The site on the late competence development protein ComFB from Planktothrix poses a mixed chemical problem. Aromatic and aliphatic side chains, which favor burial, lie among arginines, whose charges need water or a polar partner. A binder has to accommodate both on one largely helical surface.

The target sequence was: MKNIQQNEPVYGFRNAMEELALEELERQLQNLPPELVQSINQIDVITYALNRLPPLYASTEEGYQWQQQQARKSMKGFIYRMIKLSIKVSQRQGKVFSIPLKVSQQLIGQDLKFLSENS

The starting design, a 75-residue minibinder, was: MKKEIRDAVEKKIKEVRAKERPDDKDFEQNADIVAALNQLHSQAVAAGEDETAEEIQGYINELKDLNQAIADMHS

Predicted structure:
Amino acid sequence: MKNIQQNEPVYGFRNAMEELALEELERQLQNLPPELVQSINQIDVITYALNRLPPLYASTEEGYQWQQQQARKSMKGFIYRMIKLSIKVSQRQGKVFSIPLKVSQQLIGQDLKFLSENS
Amino acid sequence: MKKEIRDAVEKKIKEVRAKERPDDKDFEQNADIVAALNQLHSQAVAAGEDETAEEIQGYINELKDLNQAIADMHS
């Protein structure tokens, strides 16, 4: 079968709210003592917030940039308050045994392997 | 959607809209309701109850719009 070395476009979709929420979280953490920052599970904060914020999915670079631009104009306060709430909630929750979700880096490596083998 | 849940959600929305200055407690309560409705939405989708899922999504969107408005008032 034809090799993955073909110059194929990579198709995808992204929620522009993810970057906006991460930026706001970083901003708020800079105003906290480092000891407190170390006690905050930032992944839990972002997932809590993203489930409660409007999604801003885009399938094109132009759409993604436009969504971010509009959200920076009109949703900054909403994102600010949601991140603030999410941090507060994360500090109230007790310990929960859990297995962290594995990130896509291993999948990306396997995907590249599959592409090189099947192309 | 169960009538009792619909009535409670609509009551909360009407209550917040009637306030001149909804506060951080309203914001948190709306966010909590959104999380609960997300679970009900997933259940409706899994059960193939498309009209119920659309109704729940409408309330989710309305509550998020409300929180946008609360944030705008206090920004």

All structures here were computed, and every statement about binding is a prediction drawn from a modeled interface, with nothing measured. At each step a script made substitutions in the template, the best design so far. The starting design could not be placed on the target with confidence.

Step 1 made A35P in the binder's second helix and left predicted binding essentially unchanged. Neither the alanine nor the proline version had a reliable pose, so there were no contacts to compare. Proline usually disturbs a helix, but there was no defined interface here to reveal such a cost. The starting design remained the template.

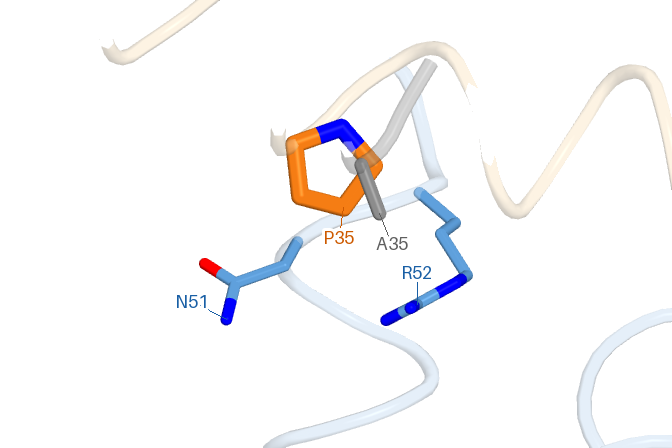
A35P near target N51 and R52, with the old side chain in gray, the new one in orange and target residues in blue. Dashes in these pictures mark polar contacts in a single prediction; some don't hold up in repeat predictions, and the text doesn't count them.

Step 2 introduced K64E in the third helix, and predicted binding became much stronger. The design now settled into a defined pose, with E64 against target P54. The binder's second helix supplied F27 to a hydrophobic patch and D24, E28 and D32 to salt bridges with target arginines. Since E64 itself formed no salt bridge, a plausible reading is that removing a positive charge near an arginine-rich surface let the rest of the binder dock. This variant became the template.

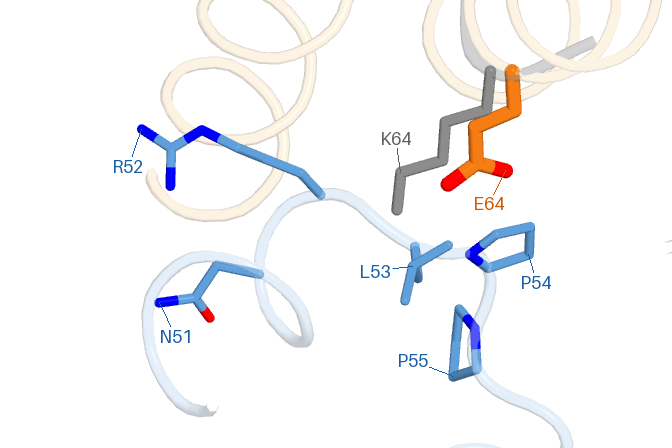
K64E beside target N51, R52, L53, P54 and P55.

Step 3 combined E28N, D32Q and Q68N, with a strongly negative predicted effect. In the template, E28 had paired with target R92 and rested on L85, while D32 had paired with target R52 and hydrogen-bonded to Y48. Binder Q68 had reached the backbone of target S74 and lain against F78. The variant had no dependable pose. Neutral amides cannot form salt bridges, and asparagine has less reach than glutamine, but these possible costs could not be separated.

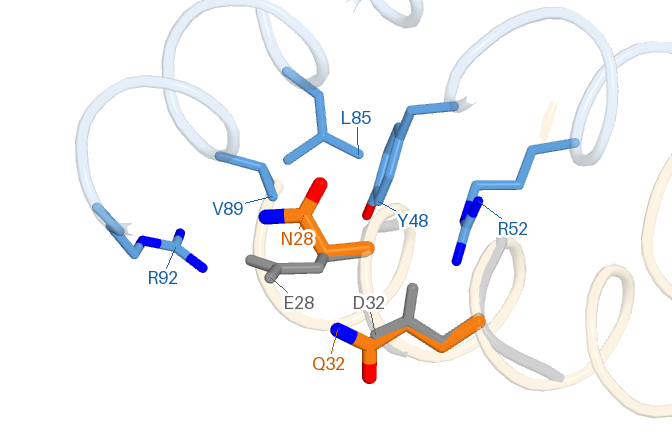
E28N and D32Q overlaid on the template's pose, with target Y48, R52, L85, V89 and R92.

Step 4 tried F27V, A35S and S75R, and predicted binding was far weaker. Binder F27 had nestled among target F78, R81, M82 and L85, A35 had sat against target R52, and S75 had only grazed target G77. Afterward the binder could not be placed reliably. Valine would fill much less of the patch than a phenyl ring, although the added polarity at 35 or positive charge at 75 may also have mattered.

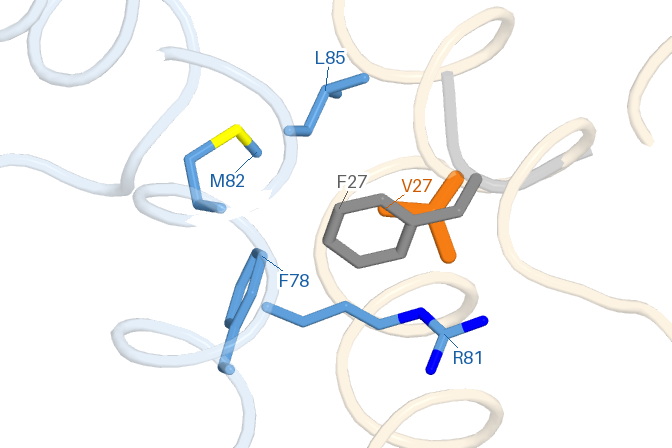
F27V overlaid on the template's pose, with target F78, R81, M82 and L85.

In step 5, F27V, A31G and E64A together had a large negative predicted effect. Each shortened an interface side chain: the ring in the hydrophobic patch, the methyl against target R52 and M82, and the glutamate on target P54. No defined pose survived. Lost packing is a reasonable inference, and glycine may also have loosened the helix.

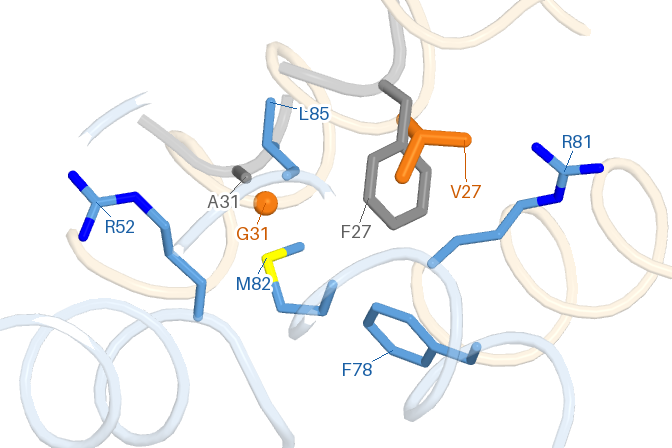
F27V and A31G with target R52, F78, R81, M82 and L85.

Step 6 made D24H alone, and predicted binding fell sharply. The aspartate had formed a salt bridge with target R81, whereas the histidine variant had no reliable placement. Histidine is bulkier and mostly neutral, so it probably could not replace the carboxylate as a partner for arginine.

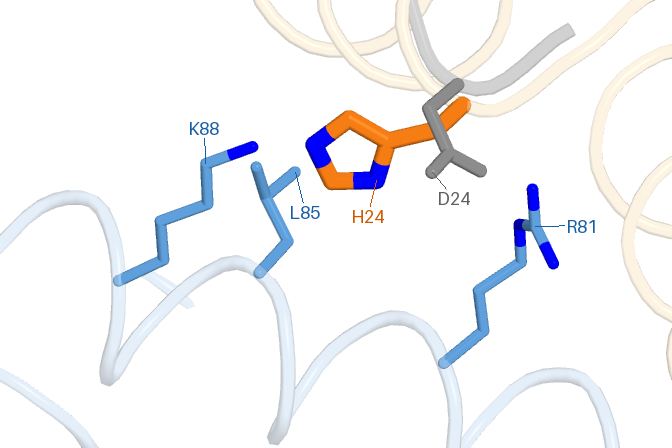
D24H overlaid on the template's pose, with target R81, L85 and K88.

Step 7 made E28D, which also left predicted binding much weaker. The glutamate had lain on target L85 while reaching R92, and with aspartate the pose became uncertain. Because the charge was preserved, charge alone was evidently insufficient. The extra methylene probably provided reach and packing, and glutamate also suits a helix better.

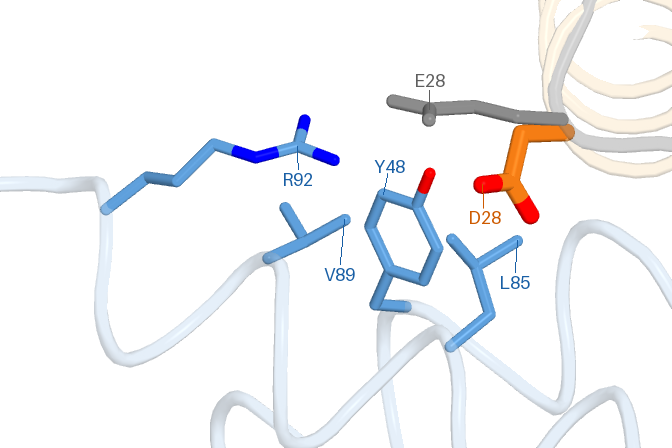
E28D overlaid on the template's pose, with target Y48, L85, V89 and R92.

Step 8 brought together I5V, D24E and H74Y, and the predicted effect was strongly negative. Binder I5, in the first helix, had made no consistent target contact, while D24 and H74 had both engaged target R81, by salt bridge and packing respectively. The variant lacked a trustworthy pose. Two larger side chains may have crowded that arginine, though a change within the binder from I5V could not be excluded.

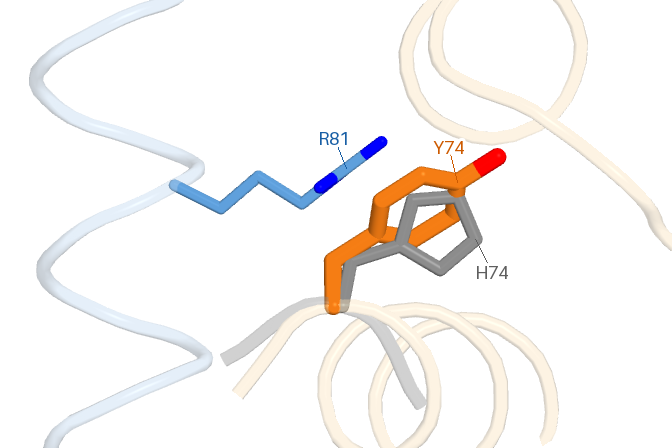
H74Y overlaid on the template's pose, with target R81.

With D32H, Q68M and H74N in step 9, predicted binding was far weaker. These removed the acid serving target Y48 and R52, the amide bonded to the backbone of target S74, and the ring against target R81. The model no longer found a dependable arrangement. Methionine could plausibly cover target F78 but could not reproduce glutamine's hydrogen bond, one of several possible losses.

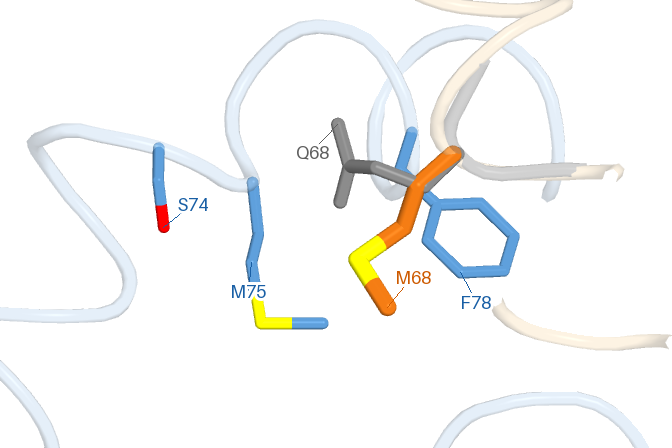
Q68M overlaid on the template's pose, with target S74, M75 and F78.

Step 10 made Q29E, E64L and S75Q, and predicted binding was stronger. Where E64 had touched only target P54, leucine packed against L53, P54 and F78, a nonpolar cluster suited to its branched hydrocarbon. Binder position 29 still had no persistent contact, and position 75 still just brushed target G77. The contacts therefore pointed to leucine, although it was not tested alone and the acid at 29 could have helped at a distance. All three substitutions passed into the new template.

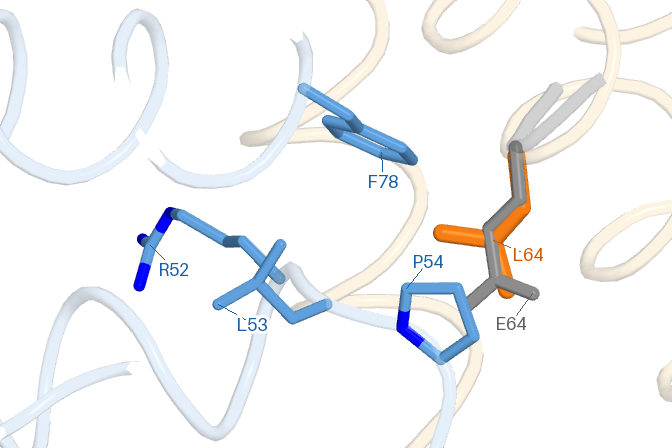
E64L with target R52, L53, P54 and F78.

Step 11 applied F27S, L64E and A71E, with a large negative predicted effect. All three original side chains had packed against target F78, with F27 and L64 also covering the neighboring nonpolar residues. Their polar replacements left no reliable pose. Glutamate at 64 had supported docking before, so that reversal alone seemed unlikely to explain the collapse. Losing the ring at 27 and putting a charge at 71 were the likelier causes.

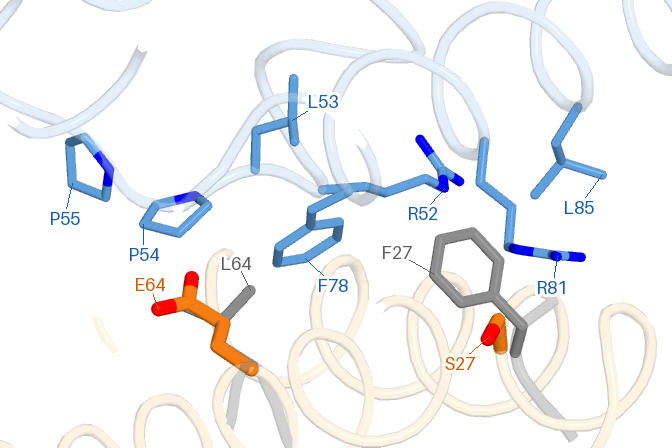
L64E and F27S overlaid on the template's pose, with target R52, L53, P54, F78, R81 and L85.

After E28D, A31R and L64Q in step 12, predicted binding was much weaker. The template's contacts from E28 to target L85 and R92, from A31 to target R52, and from L64 to the nonpolar cluster gave way to an unresolved pose. E28D had already been damaging alone in the earlier template. An arginine facing target R52 and an amide replacing leucine may have added to the cost.

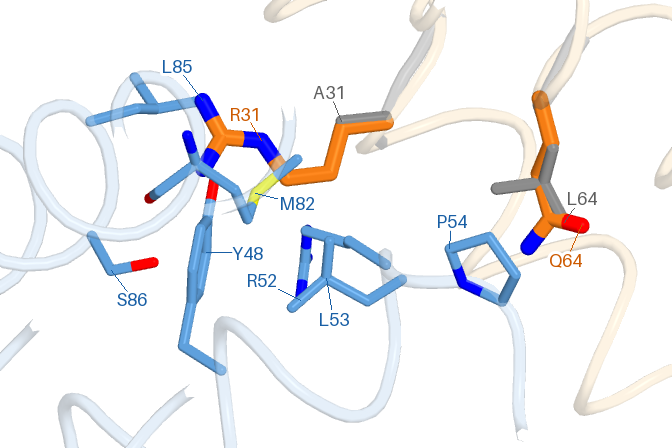
L64Q and A31R overlaid on the template's pose, with target Y48, R52, L53, P54, M82 and L85.

Step 13 tested A31S, L64I and N67M, and the predicted effect was negative. The binder stayed docked. S31 kept alanine's packing on target R52 and added a hydrogen bond involving backbone, M67 lay on target F78 as asparagine had, and binder V34 gained packing against R52. However, I64 held target P54 and F78 while losing L53. Isoleucine branches closer to the backbone and may have fitted the cluster less well, though its share was not isolated. The added contacts did not make a better design.

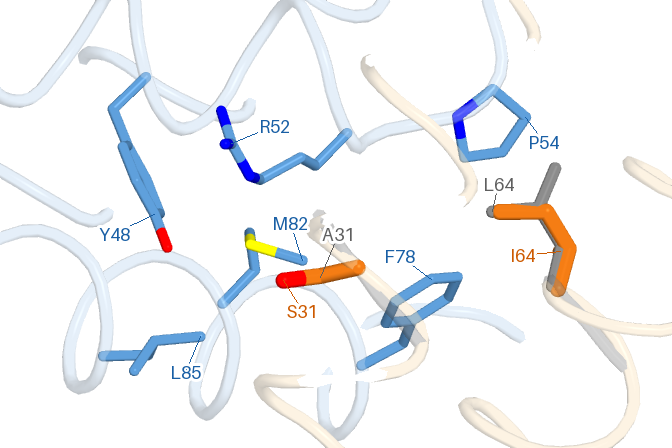
L64I and A31S, with the earlier binder overlaid on the new pose, near target Y48, R52, P54, F78, M82 and L85.

Step 14 introduced V34W, D72N and Q75W, and predicted binding dropped steeply. The original residues had made only glancing contacts: V34 with target N51 and R52, D72 with target S74, and Q75 with target G77. The variant could not be positioned with confidence. Two tryptophans may have been too bulky for these margins, and a negative charge was lost as well.

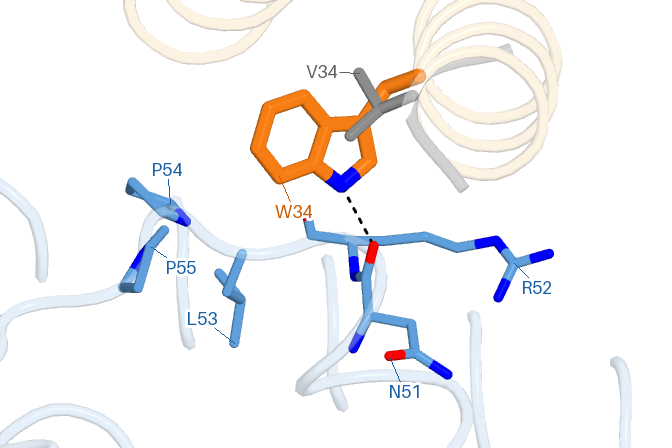
V34W with target N51, R52, L53, P54 and P55.

Step 15 made V34M by itself, with a strongly negative predicted effect. Valine had skimmed target N51 and R52, and methionine, in a binder that still docked, skimmed only R52. So small a contact change did not explain the size of the loss. Together with the tryptophan variant, it suggested that this position tolerated larger side chains poorly.

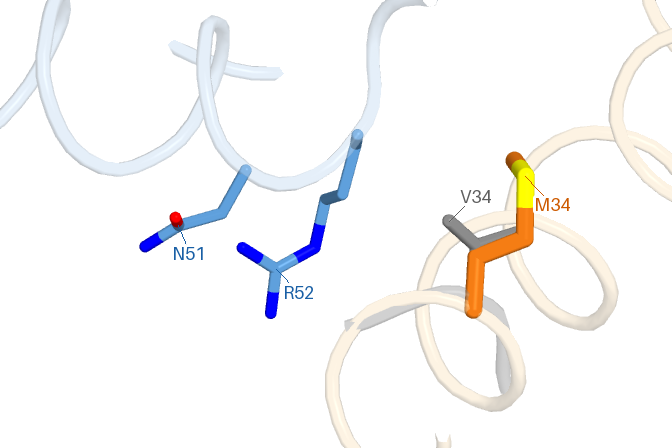
V34M beside target N51 and R52.

Step 16 combined A31T, D32K and L64M, giving far weaker predicted binding. A31 had packed on target R52, D32 had bonded to R52 and Y48, and L64 had covered target L53, P54 and F78. None of this could be located reliably afterward. Lysine would turn a salt bridge into repulsion, the most obvious suspect, but the shape changes at 31 and 64 were not tested separately.

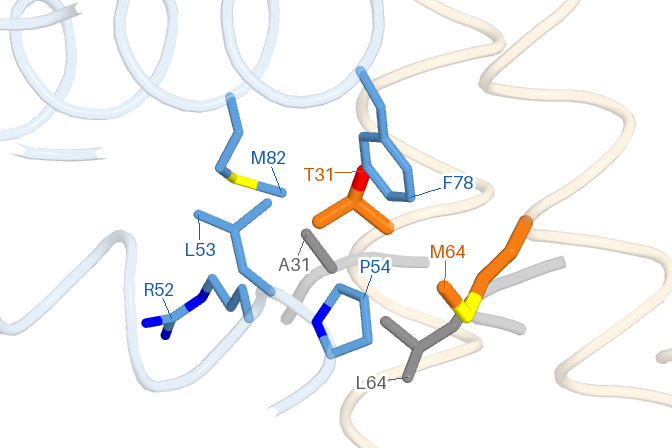
L64M and A31T with target R52, L53, P54, F78 and M82.

The best design was the template from step 10, carrying Q29E, K64L and S75Q relative to the start. It had a confidently modeled interface and much stronger predicted binding than the starting design.

Its sequence was: MKKEIRDAVEKKIKEVRAKERPDDKDFEENADIVAALNQLHSQAVAAGEDETAEEIQGYINELLDLNQAIADMHQ

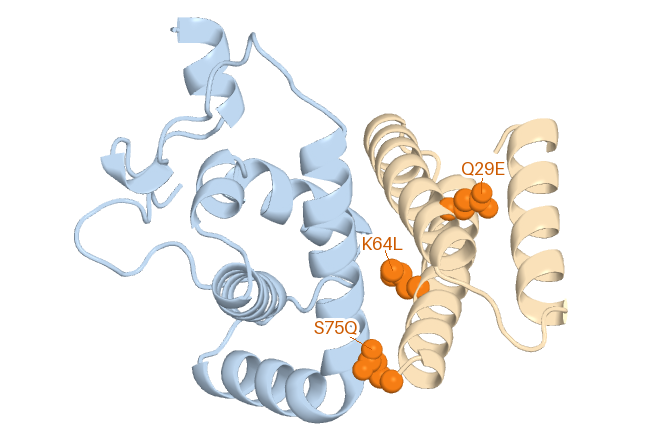
The whole final complex, with the target in pale blue, the binder in pale orange and side chains differing from the start as orange spheres.

The predictions favored a binder that covered the target's nonpolar center and met the surrounding arginines with acids. At the center, they favored an aromatic F27 against target F78, R81, M82 and L85, and a leucine at 64 against target L53, P54 and F78. Binder N67, Q68 and A71 completed the cover of F78. Around it, binder D24 paired with target R81, E28 with R92, and D32 with R52 and Y48. Single substitutions supported the acid at 24 and the full length of glutamate at 28, while the case for F27 and D32 rested on combined changes.

The favored design also kept small alanines at 31 and 35 against target R52, H74 against target R81, and the amides N38 and Q68 bonded to the backbone of target N51 and S74, respectively. The predictions argued against lysine at 64, a larger residue at 34 and removing or shortening the interface acids. Less directly, they disfavored a smaller side chain at 27 and positive charges facing target R52.